Designing a nanobody against Nitrosomonas ribonuclease P protein component

Target sequence: MFFIFRFAEIQSLPKNCRLHKASEFSAIINSKCQISGDLLQIYTKPNGLGYARLGLIVSKKFERHATRRNRIKRILRETFRRKRGRDKIKEMDWLIRLRRPMIKSESKGLVTEMQLIMLELSDVTINN

Starting nanobody: QVQLVESGGGLVQAGGSLRLSCAASRSLSSTYTMGWYRQAPGKQRELVADILSERDIYYADSVKGRFTIARDNAKNTAYLQMNSLKPEDTAVYYCNAWDIINDDYDLWGQGTQVTVSS

The site on the target spans a helix (Phe25 to Asn30), strands bearing Gln34, Gln41, Tyr43, Ile57 and Arg97, and basic loops around Lys60 and Arg99. All structures and binding outcomes here are computed predictions, with no measurements behind them. Residues are numbered sequentially along each chain, not by an antibody scheme. The baseline is the best design so far.

Trial 1. The binder takes two replacements: tyrosine 58 to glutamine in CDR2 and isoleucine 100 to glutamate in CDR3. Tyr58 lies against target Arg99 and Arg100, and binder Ile100 against target Ile29, Ile57 and Arg97. The pair is predicted to diminish binding sharply and is dropped. No reliable binding arrangement emerges. A charge beside two isoleucines is plausibly costly, but losing the aromatic ring may also matter.

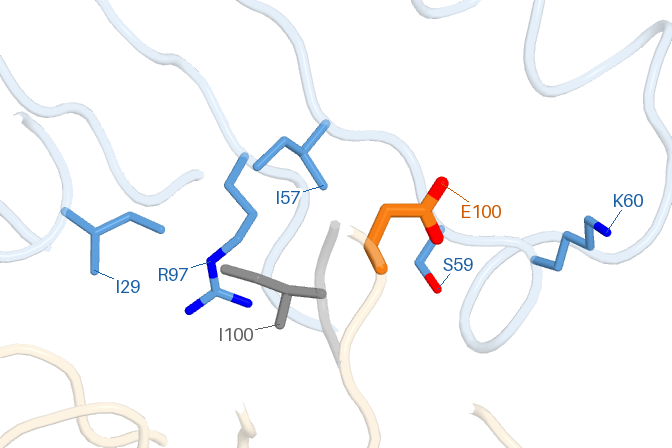
Isoleucine 100 to glutamate, overlaid on the baseline pose near target Ile29, Ile57 and Arg97, with the old side chain gray, the new one orange and target residues blue. In every panel, a dashed line is a polar contact in that particular model; the text follows the consensus of the predictions, so the two can differ.

Trial 2. In CDR3, tryptophan 98 goes to histidine and aspartate 106 to serine. Trp98 touches target Ser59, Lys61 and Phe62, while Asp106 forms a salt bridge with Lys61. Together they are expected to enhance affinity, and both enter the baseline. His98 touches only Lys61, and Ser106 has no lasting contact. That lysine gains a salt bridge to binder Asp50 and a hydrogen bond to binder Thr33. These new partners may explain the gain, though neither replacement can be credited alone.

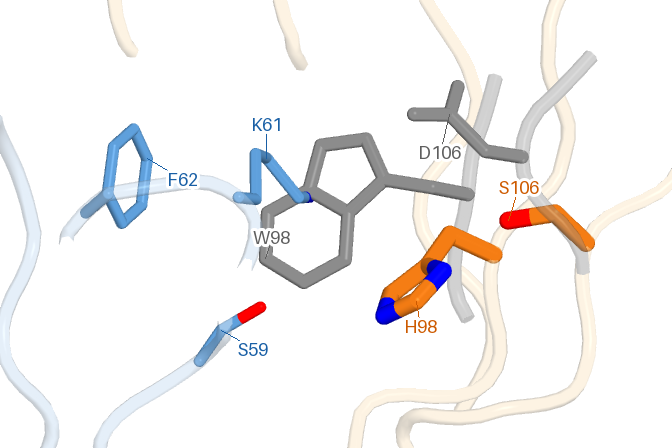
Tryptophan 98 to histidine and aspartate 106 to serine, with target Ser59, Lys61 and Phe62.

Trial 3. Tyrosine 32 to phenylalanine removes a hydroxyl from a CDR1 residue with no persistent target contact. The replacement is predicted to boost binding and is kept. Phe32 also stays off the target, but binder Ser29 now hydrogen-bonds to target Ser26, and binder Thr31 meets target Phe25. The effect is probably indirect, perhaps through how CDR1 settles against the helix.

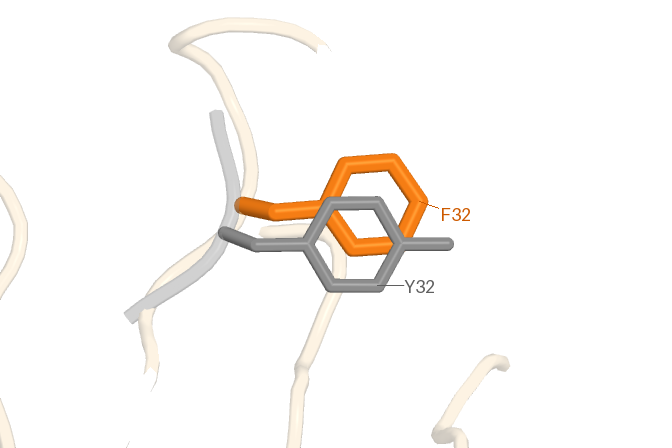
Tyrosine 32 to phenylalanine, with no target residue near enough to draw.

Trial 4. Serine 30 to threonine in CDR1 accompanies aspartate 56 to tyrosine in CDR2. Ser30 hydrogen-bonds to target Ser26; Asp56 hydrogen-bonds to target Tyr43 and pairs with the charge of target Arg97. A large reduction in affinity is expected, so the baseline stands. Thr30 bonds to target Asn30, and Tyr56 spreads over target Gln34, Ser36, Gln41 and Tyr43. The broader contact may not repay the lost salt bridge, although Thr30 could share the blame.

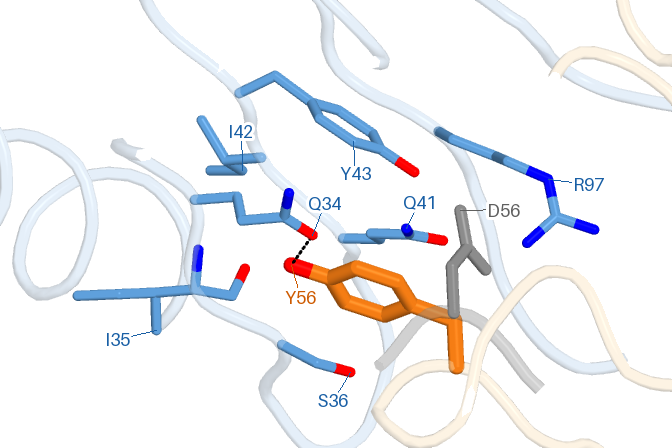
Aspartate 56 to tyrosine, among target Gln34, Ser36, Gln41, Tyr43 and Arg97.

Trial 5. Arginine 55 goes to glycine in CDR2. Arg55 rests on target Gln34, and its backbone hydrogen-bonds to target Ser36 and Gln41. This is predicted to diminish binding greatly and is discarded. Gly55 holds none of those contacts, and binder Leu52 leaves target Ile29. Glycine's flexibility likely loosens a backbone that needs to line up with the target's strands.

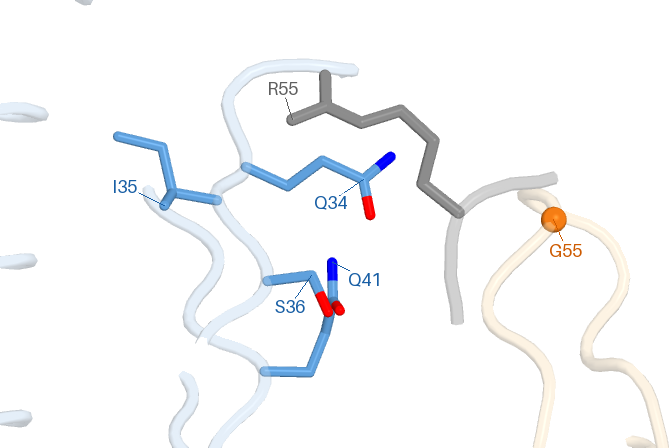
Arginine 55 to glycine, beside target Gln34, Ser36 and Gln41.

Trial 6. The replacements are threonine 33 to tyrosine in CDR1 and serine 53 to threonine in CDR2. Thr33 hydrogen-bonds to target Lys61, and Ser53 to target Gln34 and Tyr43. The combination is expected to reduce affinity severely, and neither is kept. The modelled complex is too uncertain to assign contacts. Added bulk could crowd either polar site.

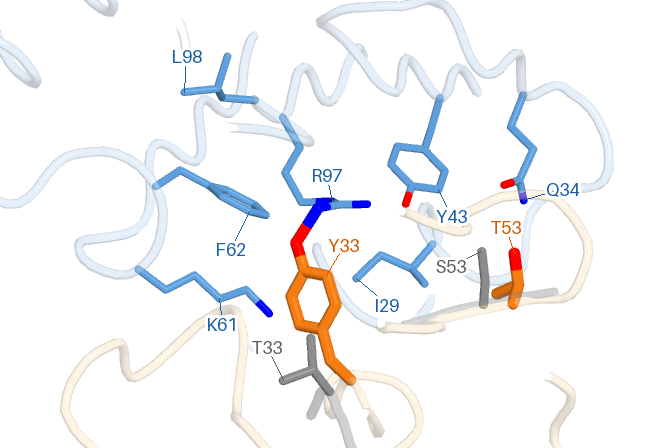
Threonine 33 to tyrosine and serine 53 to threonine, with target Gln34, Tyr43, Lys61 and Phe62.

Trial 7. Aspartate 103 goes to glutamine in CDR3. Asp103 sits against target Ser59 and Lys60, hydrogen-bonding to the serine and to the lysine's backbone. Diminished binding is predicted, so aspartate stays. Gln103 bonds to the backbone of target Val58 and Lys60 but loses the Ser59 hydrogen bond. A short, negative side chain probably suits this basic loop better.

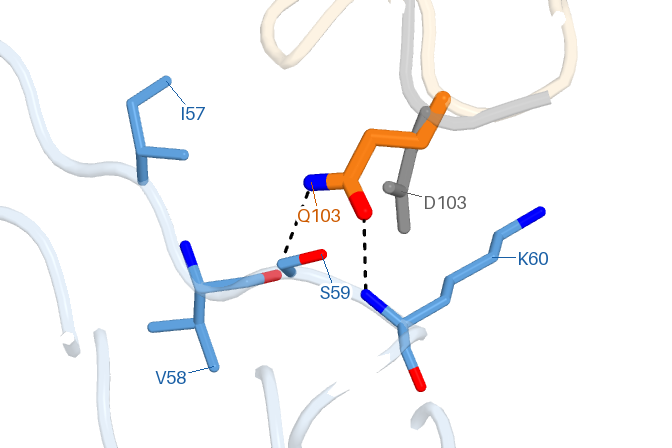
Aspartate 103 to glutamine, alongside target Val58, Ser59 and Lys60.

Trial 8. Arginine 55 to threonine revisits the CDR2 residue that contacts target Gln34, Ser36 and Gln41. Expected affinity is essentially unchanged, and the baseline retains arginine. Thr55 hydrogen-bonds to Gln34 and Gln41 and preserves the backbone bond to Ser36. Set beside the glycine result, this suggests that holding these strands matters more than arginine's charge or length.

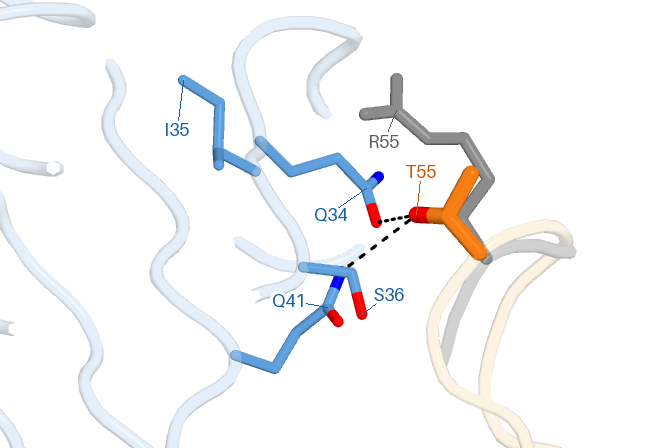
Arginine 55 to threonine, beside target Gln34, Ser36 and Gln41.

Trial 9. Serine 53, the CDR2 residue hydrogen-bonded to target Gln34 and Tyr43, goes to asparagine. The replacement is expected to enhance affinity and joins the baseline. Asn53 keeps both partners, and binder Ser30 gains a hydrogen bond to target Asn30, while some packing elsewhere is lost. The longer amide may reach its partners more comfortably, but the contacts do not settle the reason.

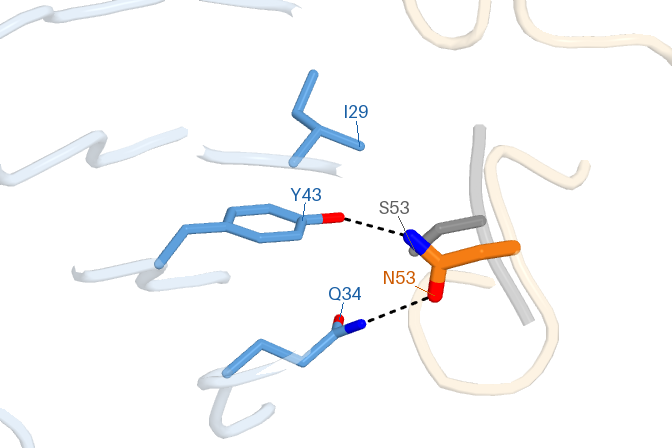
Serine 53 to asparagine, with target Ile29, Gln34 and Tyr43.

Trial 10. Serine 30 goes to leucine in CDR1 and glutamate 54 to glutamine in CDR2. Ser30 hydrogen-bonds to target Asn30, whereas Glu54 has no regular target partner. Predicted binding holds about level, and neither is adopted. Leu30 leans on Asn30, and Gln54 remains unengaged. Packing may compensate for the lost hydrogen bond.

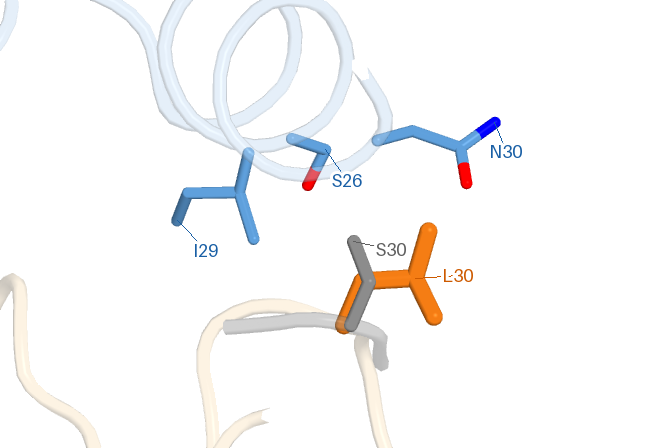
Serine 30 to leucine, near target Ser26, Ile29 and Asn30.

Trial 11. Aspartate 103 to glutamine recurs, now on the baseline carrying Asn53. Binder Asp103 still bonds to target Ser59 and the Lys60 backbone. Once more the replacement is expected to reduce affinity and is set aside. Gln103 retains the backbone bond but lacks the Ser59 bond and the charge, supporting the earlier interpretation.

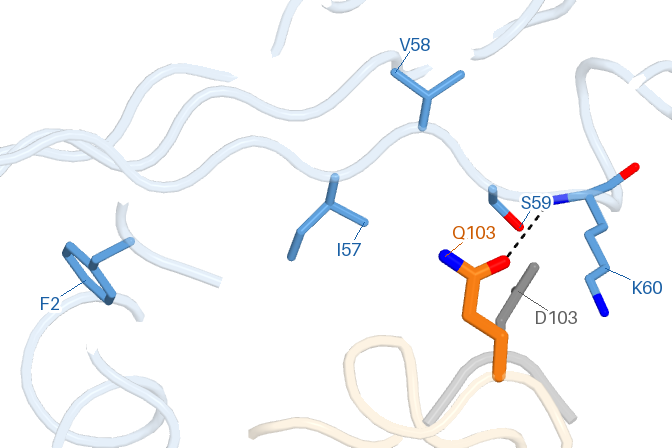
Aspartate 103 to glutamine, with target Phe2, Ser59 and Lys60.

Trial 12. The binder's isoleucine 57, whose backbone hydrogen-bonds from CDR2 to target Arg99, goes to phenylalanine. No appreciable change in binding is predicted, so isoleucine remains. Phe57 makes the same bond, presumably because a backbone contact depends little on which of these side chains is attached.

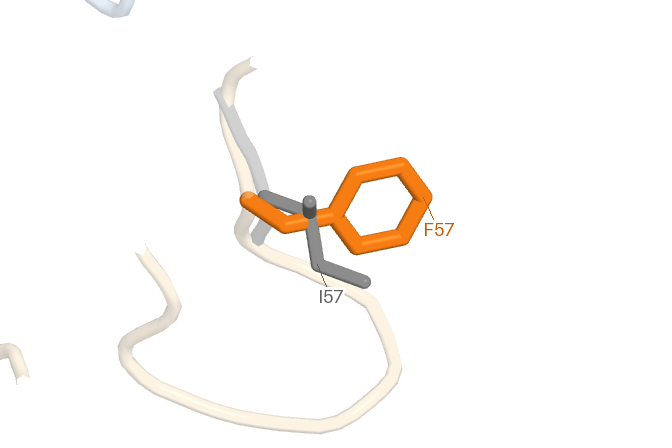
Isoleucine 57 to phenylalanine, with no target residue within drawing distance.

Trial 13. Aspartate 103 to serine shortens and neutralizes the CDR3 side chain facing target Ser59 and Lys60. It is predicted to diminish binding and is not retained. Ser103 makes no sustained target contact. Longer and shorter neutral residues both fall short, suggesting that aspartate's charge and reach are useful together.

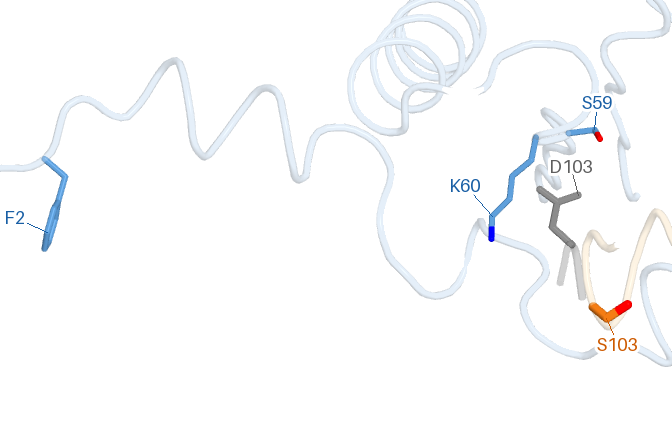
Aspartate 103 to serine, near target Phe2, Ser59 and Lys60.

Trial 14. Asparagine 53 goes to phenylalanine in CDR2, where the amide hydrogen-bonds to target Gln34 and Tyr43. This is expected to reduce affinity steeply, leaving the baseline as it is. Phe53 loses both bonds and lies against target Ile29 and Asn30, while binder Arg55 loses its backbone bond to target Gln41. The ring seems to disrupt a polar network that packing cannot replace.

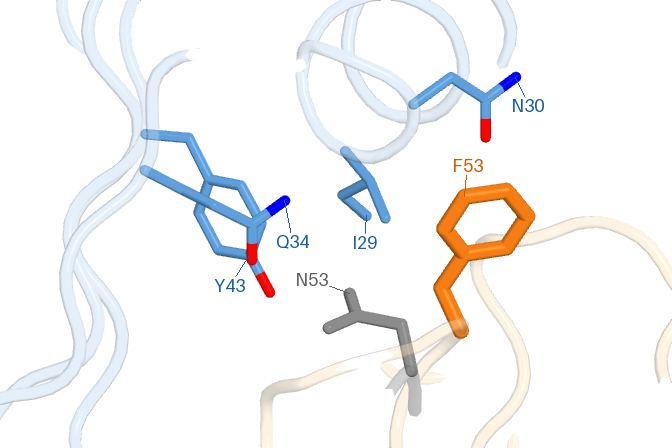
Asparagine 53 to phenylalanine, among target Ile29, Asn30, Gln34 and Tyr43.

Trial 15. Glutamate 54 to proline alters a CDR2 residue without a stable target contact. The prediction is diminished binding, and glutamate stays. Pro54 is likewise unengaged, but its neighbour Asn53 loses the hydrogen bond to target Tyr43. Since glutamine appears tolerated here in trial 10, proline's backbone constraint is a likelier cause than the missing charge.

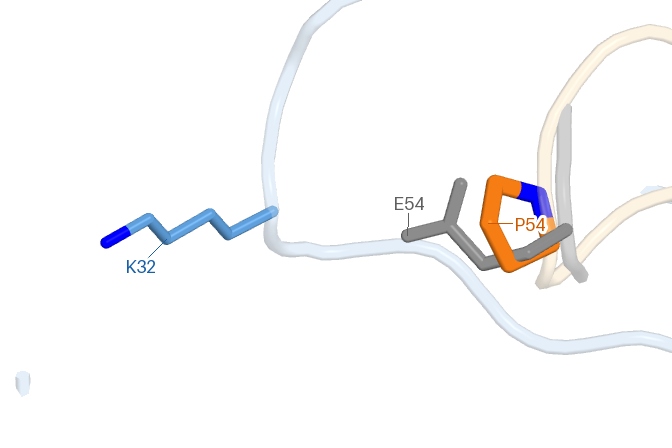
Glutamate 54 to proline, near target Lys32.

Trial 16. Asparagine 53 to tyrosine is combined with arginine 55 to threonine in CDR2. Asn53 bonds to target Gln34 and Tyr43, and Arg55 to target Gln34, Ser36 and Gln41. The pair is expected to reduce affinity greatly and is rejected. Tyr53 shifts onto target Ile29 and Asn30, and Thr55 bonds only to Gln34. Threonine alone is neutral on an earlier baseline, so the ring is the likelier cause, echoing phenylalanine.

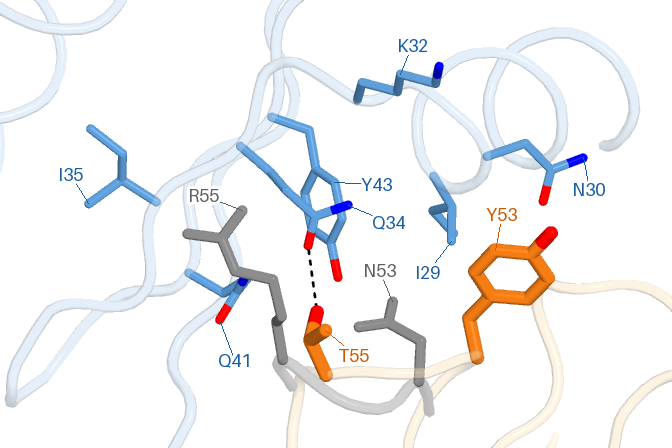
Asparagine 53 to tyrosine and arginine 55 to threonine, with target Ile29, Asn30, Gln34, Gln41 and Tyr43.

The best design is the baseline from trial 9, carrying Phe32, Asn53, His98 and Ser106. Together these are predicted to boost binding greatly over the start, with a confidently modelled interface.

Final nanobody: QVQLVESGGGLVQAGGSLRLSCAASRSLSSTFTMGWYRQAPGKQRELVADILNERDIYYADSVKGRFTIARDNAKNTAYLQMNSLKPEDTAVYYCNAHDIINDDYSLWGQGTQVTVSS

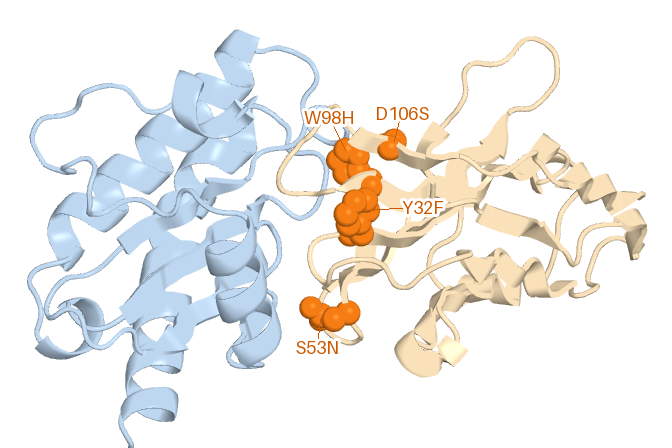
The whole final complex, with the target pale blue, the binder pale orange and side chains that differ from the start as orange spheres.

Against this target, the predictions favor acidic binder residues facing the basic patches: Asp50 at target Lys61, Asp56 at target Arg97, and Asp103 and Asp104 around target Lys60. Of these, only Asp103 is tested alone. Along the strands, they favor asparagine at binder position 53 and arginine or threonine at 55, which preserve CDR2's hydrogen bonds. Binder Leu52, Tyr58, Ile100 and Ile101 supply packing, and phenylalanine at 32 and the His98 and Ser106 pair appear to help indirectly. The predictions argue against aromatic rings at binder position 53, proline at 54, glycine at 55, and glutamine or serine at 103. Glutamate at 100 and tyrosine at 33 or 56 also look unfavorable, though that evidence comes only from paired replacements.